# Substitutions at the interface of a nanobody and a phage tail assembly protein

The starting design was a 114-residue nanobody (VHH), modelled against a largely helical, acid-rich surface of a phage tail assembly protein from Phyllobacteriaceae.

Target sequence: MYRLDPNPTFWAKVTVRPLGGGANEDFRVKFRALPASEYNAYDLNNPEQTRDFLVDTLEDVEDIQTLDGKSLAYSDAIRDQLIDLSHVRLAMVNAYHATFREALSGN

Starting design: QVQLVESGGGLVQAGGSLRLSCAASGSIFGAYKVGWYRQAPGKQRELVAAILRSGRINYADSVKGRFTLSRDNAKNTVYLQMNSLKPEDTAVYYCNVTRPETYWGQGTQVTVSS

Predicted starting complex, target first:
Amino acid sequence: MYRLDPNPTFWAKVTVRPLGGGANEDFRVKFRALPASEYNAYDLNNPEQTRDFLVDTLEDVEDIQTLDGKSLAYSDAIRDQLIDLSHVRLAMVNAYHATFREALSGN
Amino acid sequence: QVQLVESGGGLVQAGGSLRLSCAASGSIFGAYKVGWYRQAPGKQRELVAAILRSGRINYADSVKGRFTLSRDNAKNTVYLQMNSLKPEDTAVYYCNVTRPETYWGQGTQVTVSS
């Protein structure tokens, strides 16, 4: 039995490849899924529209630390800092898409 | 709990204008979505226009250029200016707020006569 939720949320693992090399780093993001008609209105090749997309969908984060190891909780400021880093922004978009690529494959 | 009260609907001739208002009983600041849906008889409820958390405004293709969505955060009120109305715009118009929970107004009828 399927429950229709017009605004479902989900957690996704975000994998960031460090710019200076080294092992990938992971954190988790809670996204609010957009209906396809709203998702299609974004041009995700445009950085400003990608920022808007993440502001509109990003609800929570986990497993983020400062360089000295202090855990950071979600805030709009932390969201904006993550989005401002291009490699992190792109990793978050990829994590969102990976959820739907798996579902769209139907397998 | 957020209560939403729509106003401004009515009967108008094609080519005319109406302005819908939605007063919210609580803050709409920071809401993921604030806007308007509509439902014509026998059809599914569809998005008309919404302001998203980023400030981006999404319009249905059928209303782009004719409708303008705005809000006044101090008054917790959302406005839909509808110009160049067509008979196809006839529907019940519902205010919608998502914060993350979704709230709906009771609806206001818009009827566009030819």
């Amino acid at each position: 039995m399927y429950r229709l939720d017009p605004n479902p949320t989900f957690w996704a693992k975000v994998t960031v490849r460090p710019l200076g090399g080294g092992a990938n780093e992971d954190f988790r993001v809670k996204f609010r899924a957009l209906p396809a008609s709203e998702y299609n209105a974004y041009d995700l090749n445009n950085p400003e529209q990608t920022r808007d997309f993440l502001v509109d969908t990003l609800e929570d984060v986990e497993d983020i630390q400062t360089l000295d190891g202090k855990s950071l909780a979600y805030s709009d400021a932390i969201r904006d800092q993550l989005i401002d880093l291009s490699h992190v922004r792109l990793a978050m978009v990829n994590a969102y898409h990976a959820t739907f690529r798996e579902a769209l494959s139907g397998n | 709990q957020v209560q939403l009260v729509e106003s401004g609907g009515g009967l108008v001739q094609a080519g005319g204008s109406l302005r819908l208002s939605c007063a919210a009983s609580g803050s709409i600041f920071g809401a993921y979505k604030v806007g308007w849906y509509r439902q014509a008889p026998g059809k599914q409820r569809e998005l008309v226009a919404a302001i998203l958390r980023s400030g981006r405004i999404n319009y249905a293709d059928s209303v782009k250029g004719r409708f303008t969505l705005s809000r006044d955060n101090a008054k917790n009120t959302v406005y839909l200016q509808m110009n160049s109305l067509k008979p196809e715009d006839t529907a019940v118009y519902y205010c919608n707020v998502t914060r993350p929970e979704t709230y709906w107004g009771q609806g206001t009828q818009v009827t566009v006569s030819s």

All structures and effects on binding were computed rather than measured, each outcome resting on an assessment of a predicted interface. Residues are numbered sequentially along each chain, not by an antibody scheme.

The binder met the target through two loops. In CDR1, Y32 lay against target R32 and E59, and K33 formed a salt bridge with target E38. In CDR2, L52 rested on target D56. Binder R53 touched target V55, made a backbone hydrogen bond to target D56 and paired with target D76, close to the like charge of target R79. Binder S54 sat against target D52 and V55 and hydrogen-bonded to target D56, while binder R56 reached target Y42 and the backbone of target A41.

In each round a script made substitutions in the working design, the best design found up to that point.

## 1. Binder position 52

Changing L to M at position 52 raised the predicted affinity. Both side chains lay against target D56, so the contacts did not explain the gain. Methionine is unbranched and more flexible than leucine, and may have settled more easily on the same surface. M52 was carried forward.

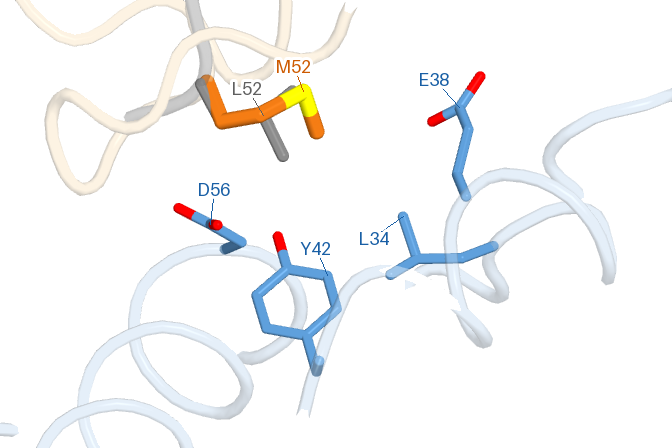
L to M at position 52, with the old side chain in gray, the new one in orange, and target L34, E38, Y42 and D56 in blue. These views use one predicted model apiece and draw its polar contacts as dashes; the text counts only contacts that most of the models share.

## 2. Binder positions 54 and 56

The variant with S to N at position 54 and R to L at position 56 was predicted to associate far less readily than the working design. It could not be placed reliably on the target. Asparagine may have been too large for the serine's place beside target D56, and leucine could not reproduce the arginine's hydrogen bond to target A41. Either could have been responsible, and neither was kept.

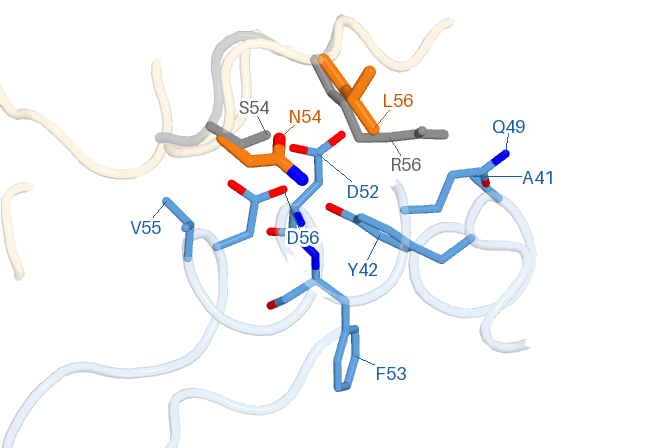
S to N at position 54 and R to L at position 56, laid onto the earlier pose near target A41, Y42, D52, V55 and D56.

## 3. Binder position 32

With Y to K at position 32 in place, the binder was predicted to underperform the working design by a wide margin. The tyrosine had rested on target E59, a plausible partner for lysine, yet no dependable binding mode emerged. This suggested that a broad aromatic surface mattered more here than a complementary charge. Y32 stayed.

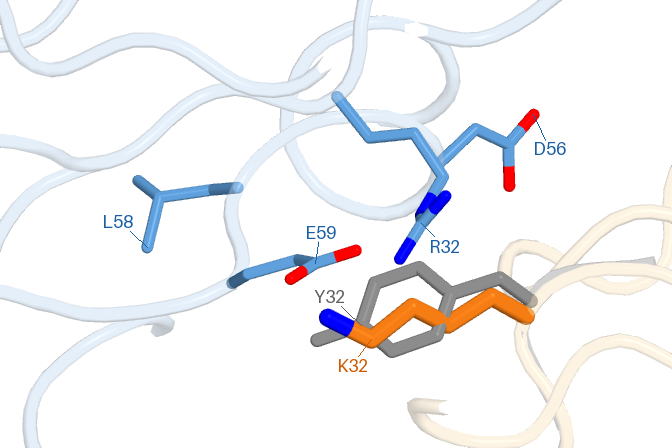
Y to K at position 32, laid onto the earlier pose beside target R32, D56, L58 and E59.

## 4. Binder position 53

Under the substitution of R to D at position 53, computed affinity fell steeply. The arginine had formed a salt bridge with target D76, whereas the variant's placement was uncertain. Aspartate probably replaced that attraction with repulsion from target D76 and D56, which nearby target R79 seemed unable to offset. The substitution was discarded.

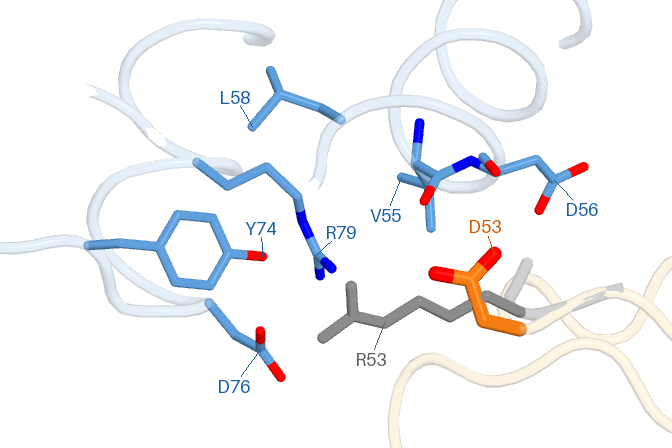
R to D at position 53, laid onto the earlier pose among target V55, D56, D76 and R79.

## 5. Binder position 53

Put simply, R to S at position 53 was expected to make the binder hold the target much less tightly. No trustworthy complex was obtained. Because serine is neutral, an introduced negative charge could not account for this result, and the loss of arginine's reach and positive charge toward target D76 was the likelier common cause. R53 was retained.

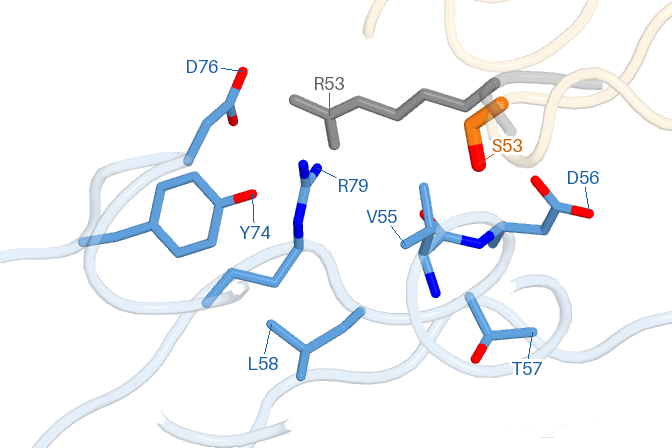
R to S at position 53, laid onto the earlier pose with target V55, D56, Y74, D76 and R79.

## 6. Binder position 58

The effect of N to I at position 58 was a rise in predicted affinity. The asparagine in CDR2 had only grazed target E38, A41 and Y42, whereas isoleucine packed against them. Its branched hydrocarbon probably suited a patch formed by a methyl group, an aromatic ring and the aliphatic stem of a glutamate. Binder R56 also shifted, giving up its hydrogen bond to target A41 for contact with target Q49 and a salt bridge with target D52. I58 joined M52 in the working design.

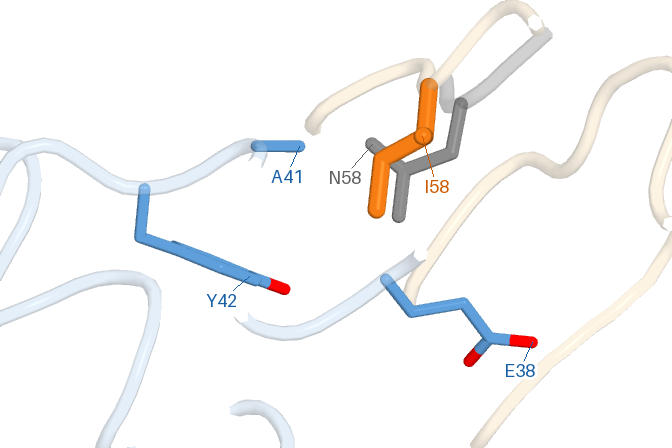
N to I at position 58, with target E38, A41 and Y42.

## 7. Binder positions 98 and 100

A variant carrying T to R at position 98 and P to K at position 100 was modelled as associating much less readily than the working design. In CDR3, T98 had brushed target R32 and the backbone of P100 had hydrogen-bonded to it. The variant had no well-defined position on the target. Positive charges beside that arginine may have been repelled, although their effects could not be separated. Both were dropped.

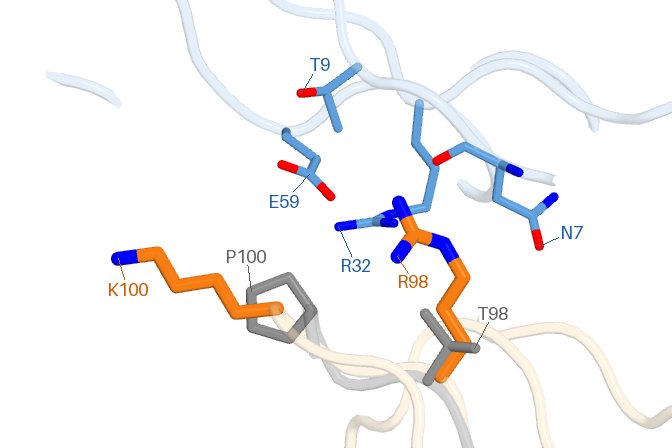
T to R at position 98 and P to K at position 100, laid onto the earlier pose near target N7, T9, R32 and E59.

## 8. Binder positions 32 and 98

With Y to W at position 32 and T to Q at position 98, the binder was predicted to outbind the working design. Where tyrosine had rested on target E59, the larger tryptophan ring also covered target R32, D56 and T57. Glutamine, reaching further than threonine, lay against target N7 and hydrogen-bonded to target N7 and R32. Binder R56 additionally packed against target D52. Either substitution could have supplied the gain, and both were carried forward.

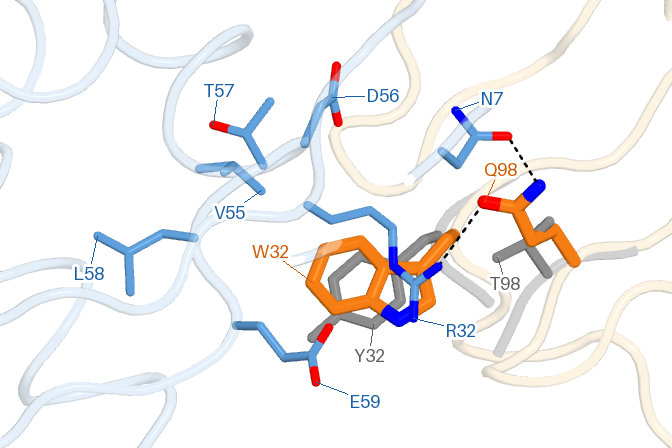
Y to W at position 32 and T to Q at position 98, with target N7, R32, D56, T57 and E59.

## 9. Binder position 53

Under R to E at position 53, modelled affinity dropped sharply, and the binder could not be positioned with confidence. Glutamate is longer than aspartate but equally unable to pair with target D76, which supported the inference that this salt bridge was important. The working design kept R53.

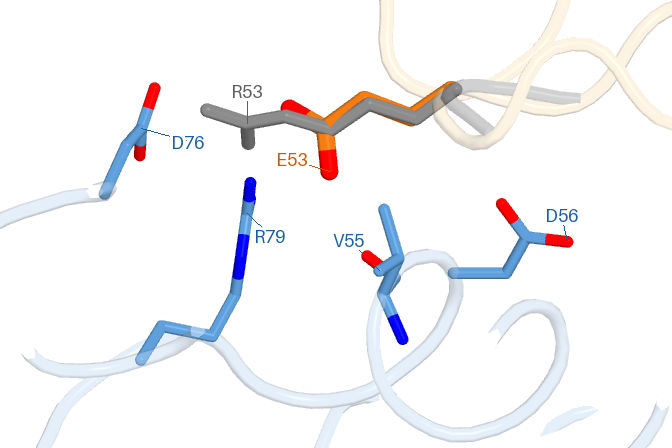
R to E at position 53, laid onto the earlier pose beside target V55, D56, D76 and R79.

## 10. Binder positions 58 and 98

In short, I to N at position 58 and Q to G at position 98 left predicted binding about as tight as before. The restored asparagine touched target A41 and hydrogen-bonded to target Y42, while glycine lost the bonds to target N7 and R32. Binder W32 exchanged target D56, T57 and E59 for target N7, and binder R53 gained packing and a hydrogen bond with target V55. These rearrangements may have compensated for the losses, and neither I58 nor Q98 seemed indispensable. The working design was unchanged.

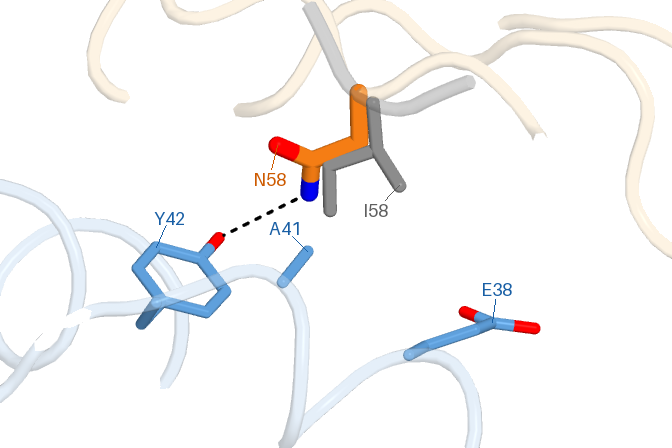
I to N at position 58, with target E38, A41 and Y42.

## 11. Binder position 100

Changing P to I at position 100 kept computed affinity roughly unchanged. The proline by then only skimmed target R32, and isoleucine found no lasting partner. Binder Q98 lost its packing against target N7 at no evident cost. The position appeared peripheral, and P100 remained.

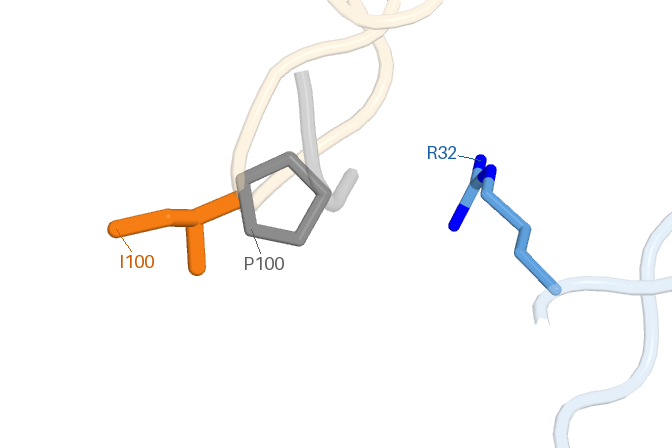
P to I at position 100, beside target R32.

## 12. Binder positions 56 and 98

The variant combining R to G at position 56 with Q to W at position 98 was expected to associate far less readily than the working design. Its binding mode was unresolved. Glycine removed a side chain that had lain along target Y42, Q49 and D52 and paired with the last of these. Tryptophan placed a bulky ring where glutamine had bonded to target N7 and R32. Lost contacts, crowding or both may have been responsible, and the pair was rejected.

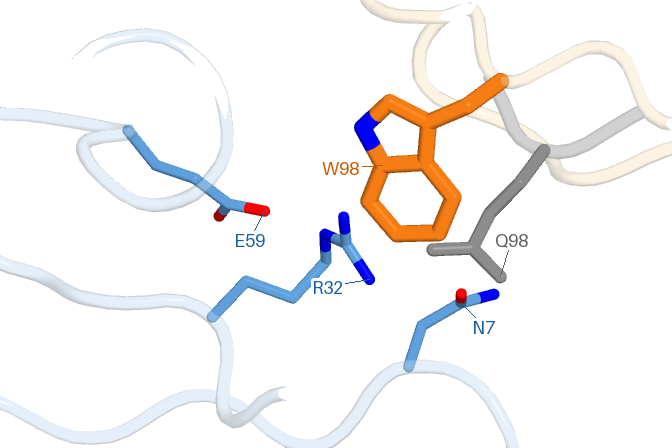
Q to W at position 98, with target N7, R32 and E59.

## 13. Binder position 54

With S to I at position 54, predicted binding fell far short of the working design, and no reliable complex emerged. Serine had fitted against target D52 and V55, bonding to target D56 through both backbone and side chain. Isoleucine lacks the hydroxyl and, like the asparagine of round 2, is larger, so the site appeared to favor a small hydrogen-bond donor. S54 was kept.

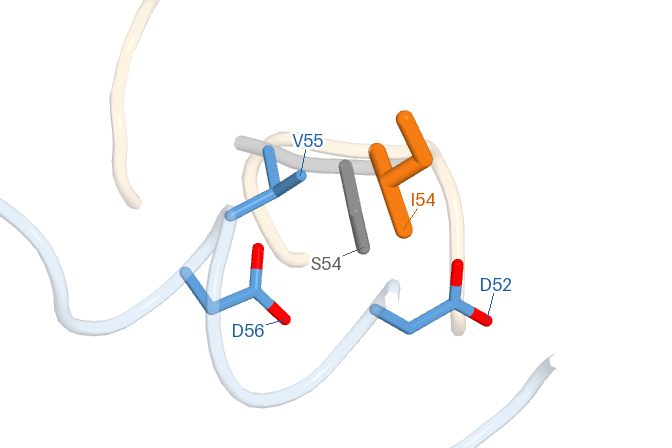
S to I at position 54, with target D52, V55 and D56.

## 14. Binder positions 33 and 53

Under K to Q at position 33 and R to W at position 53, computed affinity went down markedly. The variant's placement was doubtful, and its neutral side chains could not form the former salt bridges to target E38 and D76. Earlier rounds suggested that losing R53 was sufficient, so the contribution of K33 remained unknown. Neither substitution was adopted.

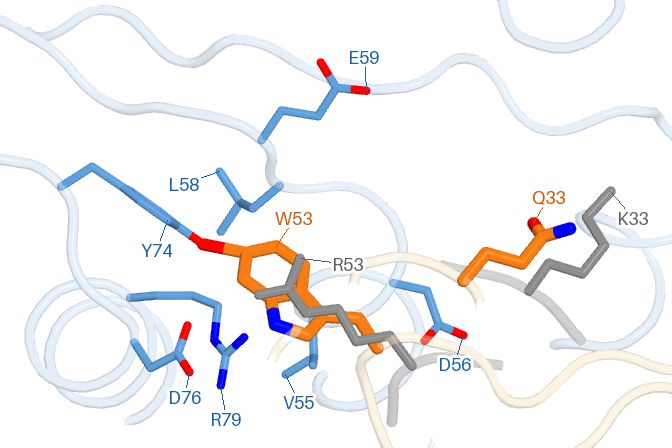
R to W at position 53 and K to Q at position 33, with target V55, D56, Y74, D76 and R79.

## 15. Binder positions 31 and 98

Put simply, A to V at position 31 and Q to L at position 98 were predicted to make the binder hold the target more tightly. Neither residue at position 31 made steady contact with the target. Leucine lay against target N7 but gave up glutamine's hydrogen bonds, and binder L47 lost contact with target E38. The contacts therefore did not explain the gain, which could not be assigned to either substitution. Both entered the working design.

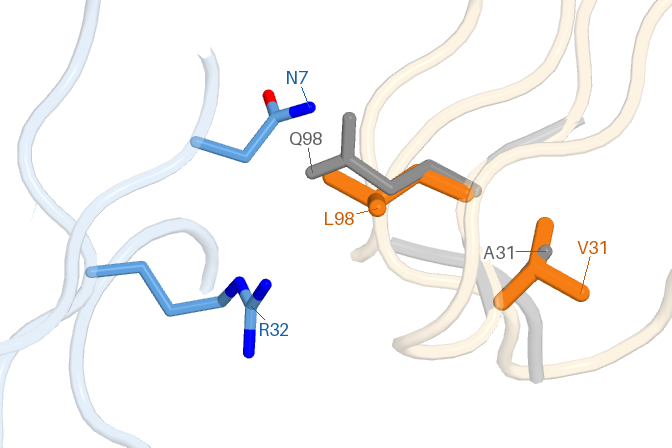
Q to L at position 98 and A to V at position 31, with target N7 and R32.

## 16. Binder position 101

The effect of E to R at position 101 was a large fall in predicted affinity. Neither side chain engaged the target steadily, and the loss of packing between binder I58 and target E38 seemed too small to explain the result. The charge reversal may have acted indirectly, perhaps through the shape of CDR3. E101 was retained.

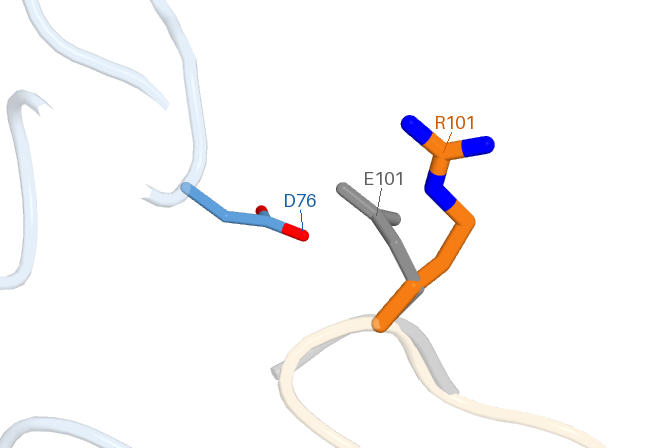
E to R at position 101, with the earlier binder laid onto the new pose and target D76 drawn.

## The final design and what the target favored

The best design overall came from round 15, and its predicted binding was far better than that of the start, with a confidently modelled interface. It carried A to V at position 31, Y to W at position 32, L to M at position 52, N to I at position 58 and T to L at position 98.

Final design: QVQLVESGGGLVQAGGSLRLSCAASGSIFGVWKVGWYRQAPGKQRELVAAIMRSGRIIYADSVKGRFTLSRDNAKNTVYLQMNSLKPEDTAVYYCNVLRPETYWGQGTQVTVSS

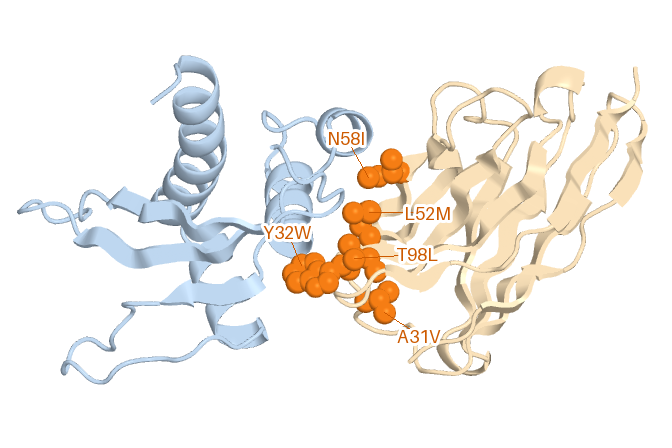
The whole final complex, with the target in pale blue, the binder in pale orange and the side chains that differ from the start as orange spheres.

The predictions favored a binder whose CDR2 complemented the target's acidic helices, with a long, positive R53 reaching target D76 and a small, hydroxyl-bearing S54 bonding to target D56. Binder R56 and K33 added salt bridges to target D52 and E38, respectively, although neither was tested alone.

Around this polar core, the predictions favored nonpolar packing: an aromatic ring at position 32 across target R32 and D56 to E59, methionine at position 52 against target D56 and, less strictly, isoleucine at position 58 against target E38, A41 and Y42. In CDR3, L98 touched target N7 and T102 hydrogen-bonded to it, but positions 98 and 100 accepted some variety.

The predictions argued against acidic or small residues at position 53, bulk at position 54, lysine at position 32 and arginine at position 101, and against paired changes that removed R56 or made positions 98 and 100 basic. Although the site was acidic, positive charge was favored where it met a particular carboxylate, and every variant that added it elsewhere was predicted to bind far more weakly.